Q: One tyrosine stands out at this site: it is the only contact residue in a loop, and every other one lies in a helix. The target is a SLATT domain-containing protein from Burkholderiales, and the binder is a 63-residue miniprotein. What are the two starting sequences?

Target sequence: MKALLWRAMLDSDFNSRYWRCITEKYSNRDFALKIFLALSASGAVAGWSVWSNYPEIWKVLSGAAAVASIASPLLAFSKKAEVAAAHAGLWANLRVRCADLWAVFQSKGETESLQREHARLRKIFADLEEKEPRLKIAQDRGLARECQQEVLRAKRLAKEG
Starting binder sequence: SDDDESYDEARERARRAVGRLMLKFLRAVIRILREKGASEGEAAFITGHVILHLALIHFILFN

Computed backbone of the complex, before any changes:
């Protein structure tokens, strides 16, 4: 029981941090795209007469802006960030519940009610893993390794503290 | 695995290739501004605008 609860805390902590990082990446991409489009529009207005003297440059910039404007709803960075944030929230809730269960175990030992709650949490774990959002960025193994190291470092510091 | 390492290498190659292409475009912009005798204000406005666009595109593609 002790090792299973410890693993549950580590896994839920990892998943909550991982999906939060994915949320931040999509949010940053969404913000950058919005700034790109705003810059294109403001530049067109502010530099109207200047651009008429440099049509070769303006054609490329306005073409890129048109492509980005059409691609924006297809890329759907804002929606993908929302989906990732919702998933991160579910893992964060599970992390809190696992931590509470760990505290009960350390206080009262292994009880029948603790075993039942652990079984409930395991079902939630399985459900979240099965319903994982399918986002291309979630296949970033470098990000996964960073999040795993952050969880282990946090648990080491908490023990020392 | 080997597939994951190949993906990371391909992504890094693409990042450098797009960066080189963007630098070629920026150099072309500067050449056009020089050839057409752009004022200091025009050159600053256009060059700054182009650099910001390229940086944002690069960020979106690779971050």
């Amino acid at each position: 029981m002790k090792a299973l609860l410890w693993r549950a805390m580590l896994d839920s902590d990892f998943n909550s941090r991982y999906w939060r990082c994915i949320t931040e990446k999509y949010s940053n991409r969404d913000f950058a795209l919005k700034i790109f489009l705003a810059l294109s529009a403001s530049g067109a207005v502010a530099g109207w007469s200047v651009w008429s003297n440099y049509p070769e440059i303006w054609k490329v910039l306005s073409g890129a802006a048109a492509v980005a404007s059409i691609a924006s709803p297809l890329l759907a960075f804002s929606k993908k960030a929302e989906v990732a944030a919702a998933h991160a929230g579910l893992w964060a809730n599970l992390r809190v519940r696992c931590a509470d269960l760990w505290a009960v175990f350390q206080s009262k030992g292994e009880t029948e009610s603790l075993q039942r709650e652990h079984a409930r949490l395991r079902k939630i774990f399985a459900d979240l893993e099965e319903k994982e959002p399918r986002l291309k960025i979630a296949q970033d193994r470098g990000l996964a390794r960073e999040c795993q190291q952050e969880v282990l470092r946090a648990k080491r510091l908490a023990k020392e503290g | 695995s080997d597939d994951d390492e190949s993906y990371d290498e391909a992504r890094e190659r693409a990042r450098r290739a797009v960066g080189r292409l963007m630098l070629k475009f920026l150099r072309a912009v500067i050449r056009i501004l020089r050839e057409k005798g752009a004022s200091e204000g025009e050159a600053a406005f256009i060059t700054g605008h182009v650099i910001l666009h390229l940086a944002l595109i690069h960020f979106i593609l690779f971050n």

A: The tyrosine is the target's Y54. In the starting design, the binder's L33, K36, A38, E42 and I46 all touch it. Around it the target offers mostly nonpolar helix surface, including L39, V50, W51, I57 and F36, with acidic E56 nearby and basic R29, R141 and R145 further out. Structures and effects alike come from a prediction model, not from measurement, and real binding may differ. At each step, mutations are judged against the reference, meaning the best design so far.

Q: Start with E42, near the beginning of the binder's second helix. How would binding to the target shift if the binder took on E42W?

A: It would probably weaken, and by a lot, so the starting design stays the reference. The binder's E42 packs on the target's V50 and Y54 and hydrogen-bonds to Y54. With W42, the model finds no clear placement for the side chain. A likely reason is that tryptophan is much larger and cannot replace the carboxylate's polar contact with the tyrosine.

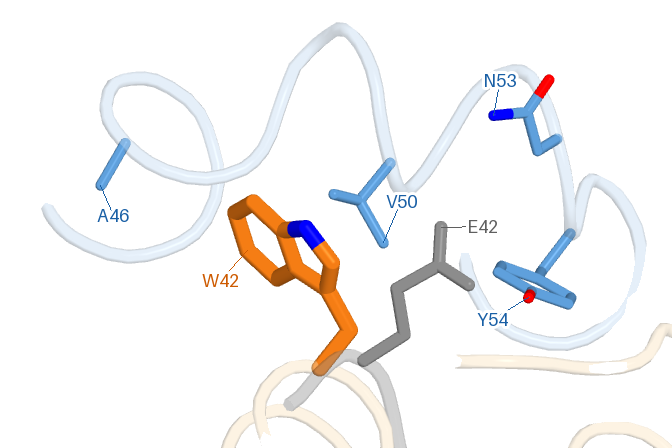
The E42W mutation, with the old side chain in gray, the new one in orange and the target's A46, V50, N53 and Y54 in blue. Only one of the repeated predictions is pictured each time, with dashes for its possible hydrogen bonds; the discussion ignores those that don't recur across predictions.

Q: Next is H49, in the middle of the same binder helix. Does the H49Q variant bind the target more tightly than the reference does?

A: No, less tightly, according to the prediction, and H49 stays. The contacts explain little. Q49 still packs on the target's L39 and W51, just as H49 does. The one visible loss is next door, where the binder's V50 no longer packs on the target's L61. That may contribute, but it is a small change to rest an explanation on.

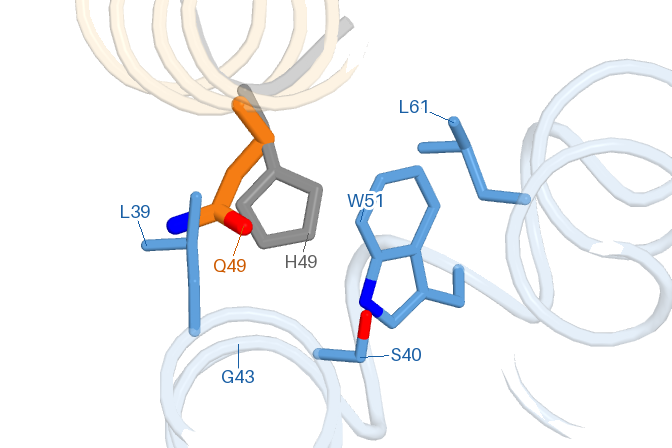
The H49Q mutation beside the target's L39, S40, G43, W51 and L61.

Q: Move to the binder's first helix, where I32 faces the target's I57. What happens to binding of the target when the binder carries I32H?

A: Binding probably improves, so H32 is carried forward in a new reference. H32 still packs on the target's I57. Around it, the binder's L33 gains contact with I57 and F45 gains contact with V50, while V29 loses I57 and K36 loses its hydrogen bond to the backbone of N53. That is a mixed exchange. One plausible inference is that a polar ring suits a spot close to the target's acidic E56 better than a purely greasy chain does.

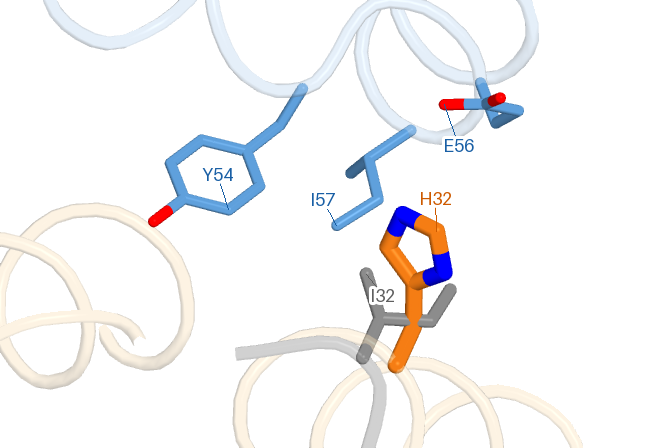
The I32H mutation beside the target's Y54, E56 and I57.

Q: Two mutations come together now: A38S, in the loop between the binder's helices, and F45Y, in the second helix. Pick the right word for the A38S/F45Y variant's binding: stronger or weaker?

A: Weaker, by a wide margin in the prediction, so neither mutation is kept. In the reference, A38 packs on the target's Y54, and F45 packs on G47, V50 and W51. In the variant, neither S38 nor Y45 has a dependable position. Both changes add a hydroxyl group to a nonpolar side chain, which may be costly in one place or both. The pair alone cannot say which.

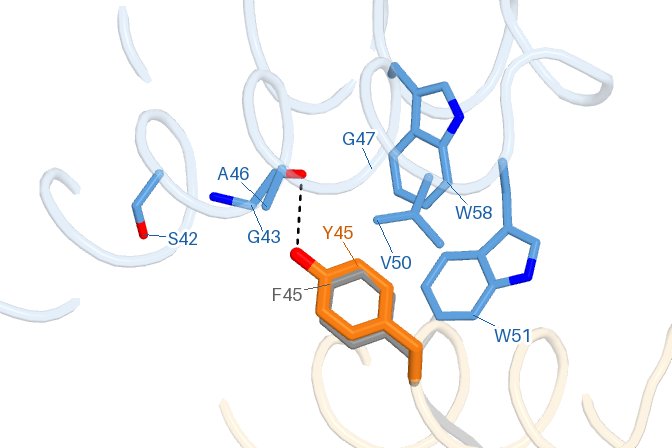
The F45Y mutation from the A38S/F45Y pair, beside the target's S42, G43, A46, G47, V50, W51 and W58.

Q: The last residue of the binder, N63, makes only slight contact with the target's K25 and R29. How would binding shift if the binder took on N63W?

A: It would likely weaken, so N63 remains. The backbone of W63 does form a hydrogen bond to the target's R29, yet the large new side chain gains no packing of its own. The contacts therefore don't show why the variant does worse. A bulky nonpolar ring left without a nonpolar partner is one possible reason.

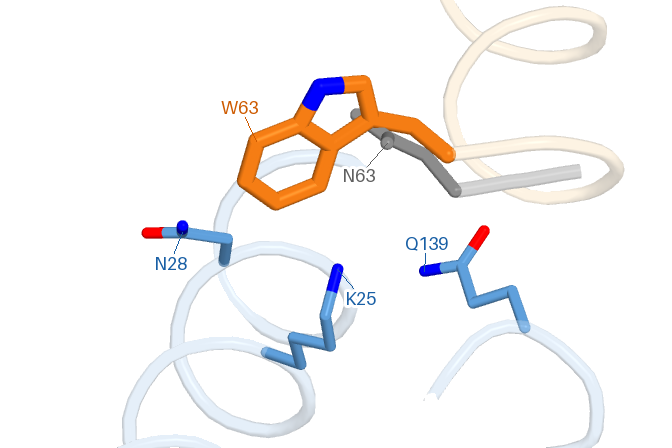
The N63W mutation beside the target's K25, N28 and Q139.

Q: Take F45Y by itself, with A38 left alone. Does the F45Y variant bind the target more tightly than the reference does?

A: Yes, more tightly, as modelled, and Y45 joins H32 in the new reference. The ring still packs on the target's V50 and W51, gives up G47, and gains a hydrogen bond to W51. The binder's V29 also packs on I57 again. Tyrosine probably works here because it stays aromatic while adding a polar group that finds a partner. This also sheds light on the earlier pair: since F45Y helps alone, the predicted harm there traces to adding A38S alongside it.

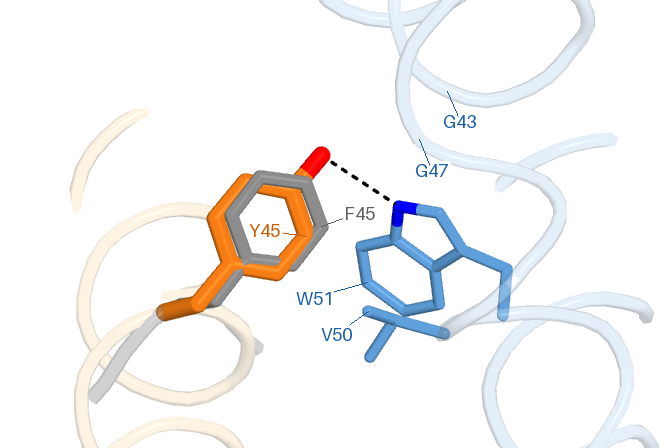
The F45Y mutation beside the target's G43, G47, V50 and W51.

Q: K36 sits near the end of the binder's first helix, against the target's Y54. What happens to binding of the target when the binder carries K36E?

A: Binding probably deteriorates sharply, and K36 is retained. The lysine packs on Y54, whereas the glutamate has no settled position in the model. The mutation also swaps a positive charge for a negative one close to the target's acidic E56, so repulsion may be part of the cost.

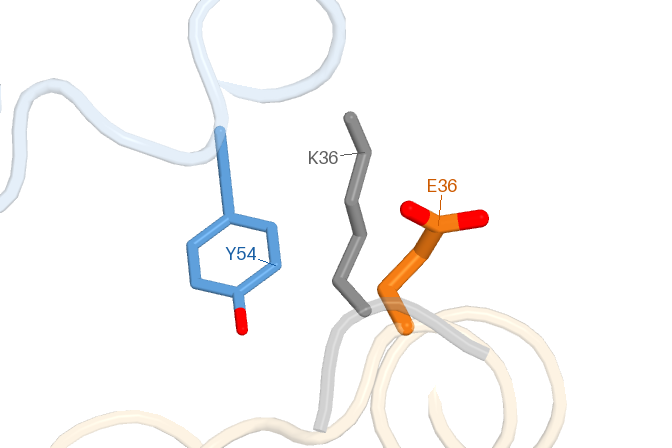
The K36E mutation beside the target's Y54.

Q: H49Q returns, now paired with A55K further along the second helix, in a binder that already has H32 and Y45. Pick the right word for the H49Q/A55K variant's binding: stronger or weaker?

A: Stronger, in the prediction, so Q49 and K55 both enter the new reference. The contacts at the interface don't explain it. H49 packs on the target's L39 and W51 and hydrogen-bonds to the backbone of L39, while Q49 keeps only the packing on W51. Position 55 has no steady contact with the target before or after. H49Q alone did worse in the starting design, but the surroundings have changed since then, so the gain belongs to the pair and not to either mutation.

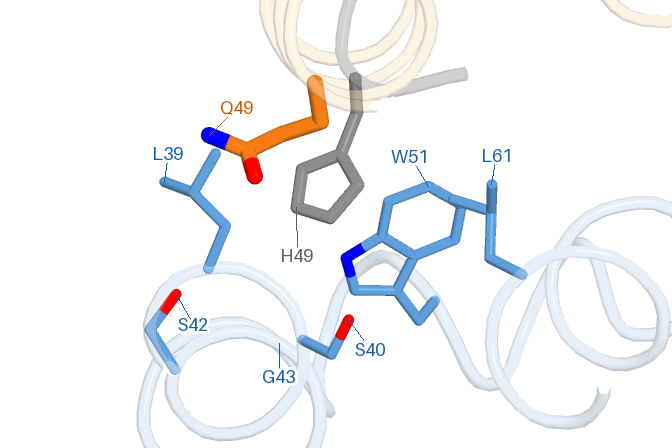
The H49Q mutation from the H49Q/A55K pair, beside the target's L39, S40, S42, G43, W51 and L61.

Q: Further down the second helix, I57 and F59 change together. How would binding to the target shift if the binder took on I57H/F59N?

A: It would probably weaken greatly, so both original residues stay. I57 packs on the target's F36, and F59 packs on N28 and A32. Neither replacement has a reliable placement. Both mutations put a polar side chain where a nonpolar one was packing, which probably costs hydrophobic contact, though the two effects cannot be separated.

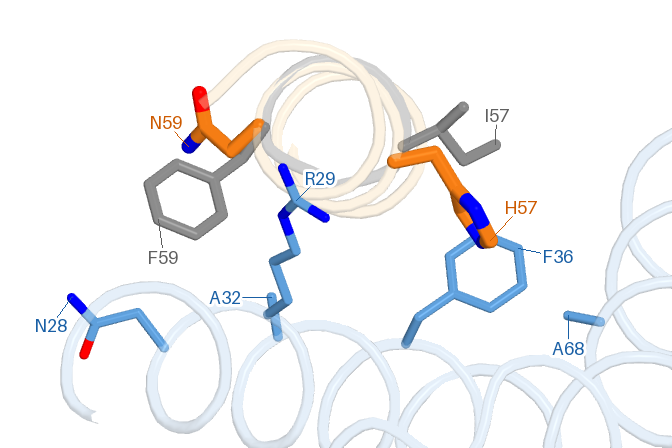
The I57H/F59N mutations, laid onto the earlier design's pose, beside the target's N28, R29, A32, F36 and A68.

Q: Here one mutation falls in each helix: L33K in the first and Q49L in the second. Does the L33K/Q49L variant bind the target more tightly than the reference does?

A: No, far less tightly, by the model's estimate, and the reference is unchanged. L33 packs on the target's Y54 and I57, and Q49 packs on W51. Both new side chains lack a clear position. Placing a charged lysine against nonpolar I57 is a plausible liability, but the share owed to Q49L remains unknown.

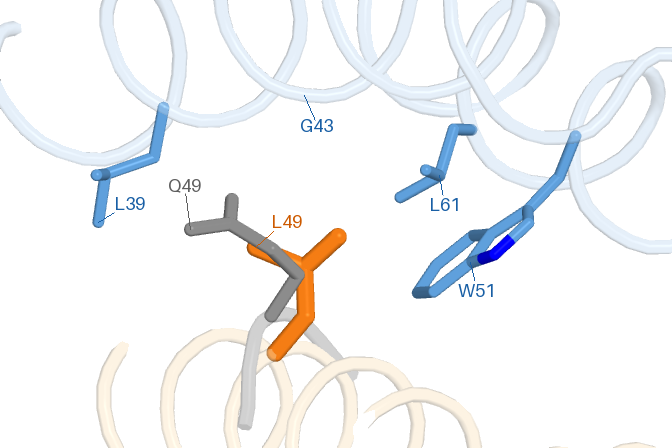
The Q49L mutation from the L33K/Q49L pair, beside the target's L39, G43, W51 and L61.

Q: Back to K36, this time with a nonpolar replacement. What happens to binding of the target when the binder carries K36I?

A: Binding probably deteriorates badly, so the lysine stays again. Its contact with the target's Y54 is not replaced by any dependable contact from I36. Isoleucine is nonpolar and brings no charge to a spot near acidic E56, which may be part of the problem.

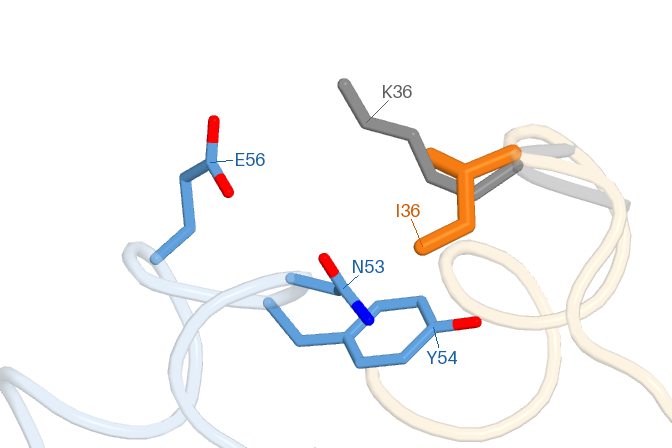
The K36I mutation, laid onto the earlier design's pose, beside the target's N53, Y54 and E56.

Q: Arginine would keep the positive charge at that position. Pick the right word for the K36R variant's binding: stronger or weaker?

A: Weaker, and markedly so in the prediction, so K36 holds its place. This is surprising, because R36 appears better connected. It packs on the target's Y54, forms a salt bridge with E56 and hydrogen-bonds to the backbone of N53. The only listed loss is the packing of the binder's H32 on E56. The contacts don't account for so large a drop. They do show that positive charge alone is not enough here.

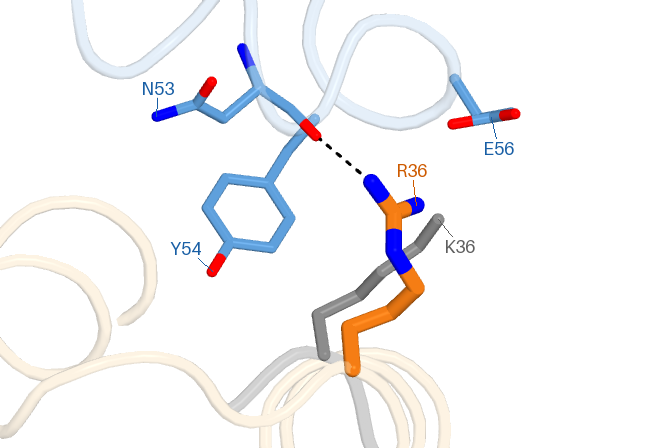
The K36R mutation beside the target's N53, Y54 and E56.

Q: V29 lies one turn before L33 on the first helix and packs on the target's I57. How would binding shift if the binder took on V29Y?

A: It would likely weaken a great deal, and V29 is kept. Y29 has no well-defined position in the model, so the valine's contact with I57 has no clear successor. Tyrosine is far bulkier than valine, and lack of room is a reasonable guess.

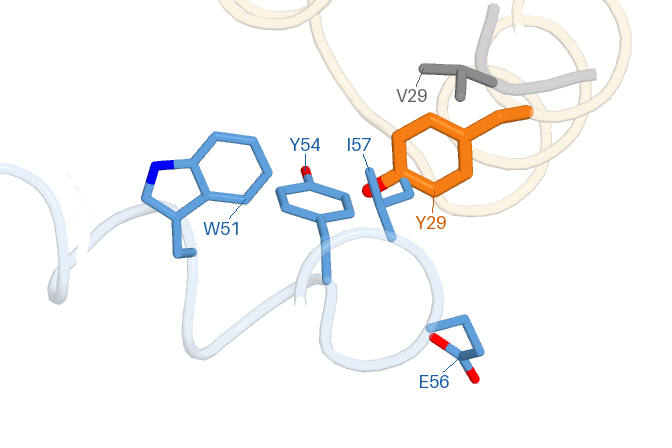
The V29Y mutation, laid onto the earlier design's pose, beside the target's W51, Y54, E56 and I57.

Q: L56, on the second helix, packs on the target's A32, I35 and F36. Does the L56Y variant bind the target more tightly than the reference does?

A: No, much less tightly, the model predicts, so L56 stays. Y56 still packs on A32 and I35 but loses F36. The larger, more polar side chain probably fits this nonpolar patch less well than leucine.

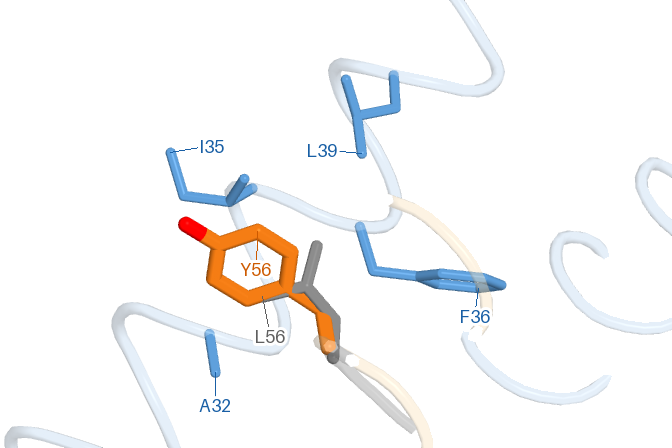
The L56Y mutation beside the target's A32, I35, F36 and L39.

Q: Now L56 becomes phenylalanine while F59, a turn along, becomes tyrosine. What happens to binding of the target when the binder carries L56F/F59Y?

A: Binding probably deteriorates strongly, and neither mutation is adopted. The reference has L56 on the target's A32, I35 and F36, and F59 on N28 and A32. Neither new ring settles into a clear position. Both replacements are aromatic, so aromatic character alone does not secure this patch. Which mutation does more harm is unresolved.

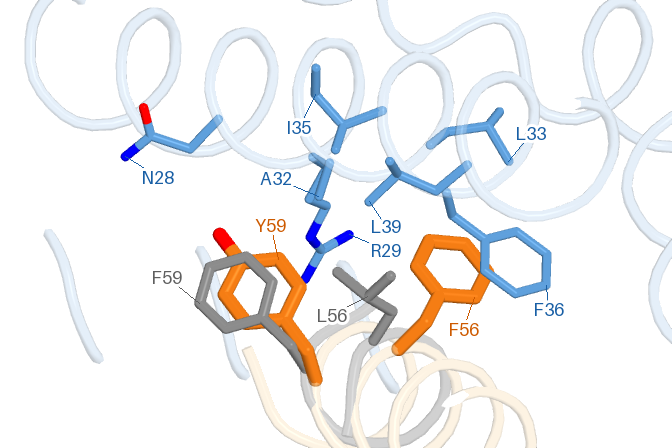
The L56F/F59Y mutations beside the target's N28, R29, A32, L33, I35, F36 and L39.

Q: H53, also on the second helix, mixes packing with a polar contact. Pick the right word for the H53F variant's binding: stronger or weaker?

A: Weaker, by a large predicted margin, so H53 remains. F53 packs on the target's F36, L39, S40 and L61, which is slightly more packing than H53 has. What disappears is the hydrogen bond to S40. Phenylalanine cannot make one through its side chain, and that loss is the likeliest reason.

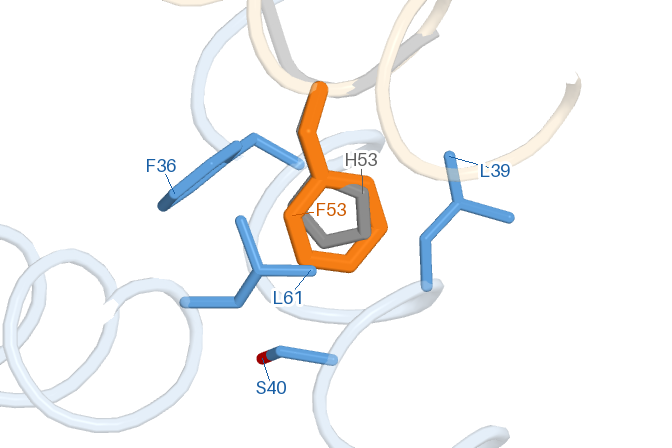
The H53F mutation beside the target's F36, L39, S40 and L61.

Q: One more change at L56, this time to an acidic residue. How would binding to the target shift if the binder took on L56E?

A: It would probably weaken severely, leaving the reference as it was. Leucine's packing on the target's A32, I35 and F36 gives way to a side chain with no firm position. A negative charge facing a nonpolar patch probably goes unpaired.

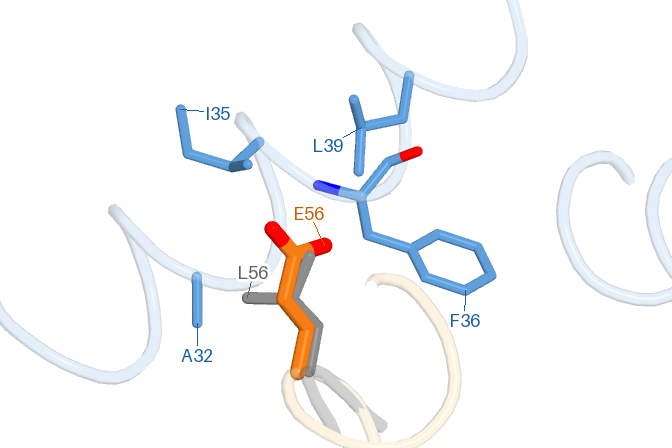
The L56E mutation, laid onto the earlier design's pose, beside the target's A32, I35, F36 and L39.

Q: Which design is the overall best, then?

A: It is the one carrying I32H, F45Y, H49Q and A55K, predicted to bind far better than the starting design.

Final binder sequence: SDDDESYDEARERARRAVGRLMLKFLRAVIRHLREKGASEGEAAYITGQVILHLKLIHFILFN

In its modelled complex, H32 now hydrogen-bonds to the target's E56 as well as packing on E56 and I57.

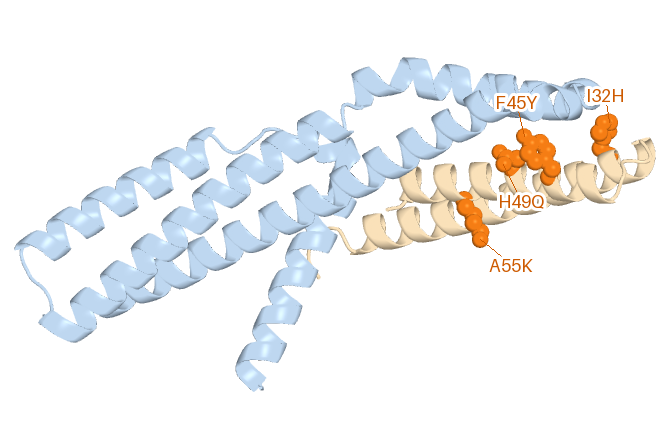
The whole final complex, with the target in pale blue, the binder in pale orange and the side chains that differ from the start as orange spheres.

Q: What does this target want from a binder?

A: The predictions favor a nonpolar core with a few well-placed polar contacts. Against the target's A32, I35 and F36, they favor leucine at binder position 56: tyrosine and glutamate each do much worse, as does phenylalanine when paired with F59Y. I57 and F59 are best left nonpolar, though they were never changed singly. At position 29, compact valine is favored over tyrosine.

Around Y54, the predictions favor K36 over glutamate, isoleucine and even arginine, so neither charge nor contacts alone explain the preference. They also favor E42 over tryptophan, and A38 over serine when Y45 is present. L33 looks worth keeping, but its only test came paired with Q49L.

Polar groups help where they find partners: H32 near E56, Y45 at W51 and H53 at S40. The benefit of Q49 with K55 belongs to the pair, and its cause is unclear. At the edge, D4 and D8 form salt bridges with the target's R141 and R145, a sensible match of charges that no mutation probes. What to avoid is bulk at positions 29 and 42, charge at position 56, and a tryptophan at position 63.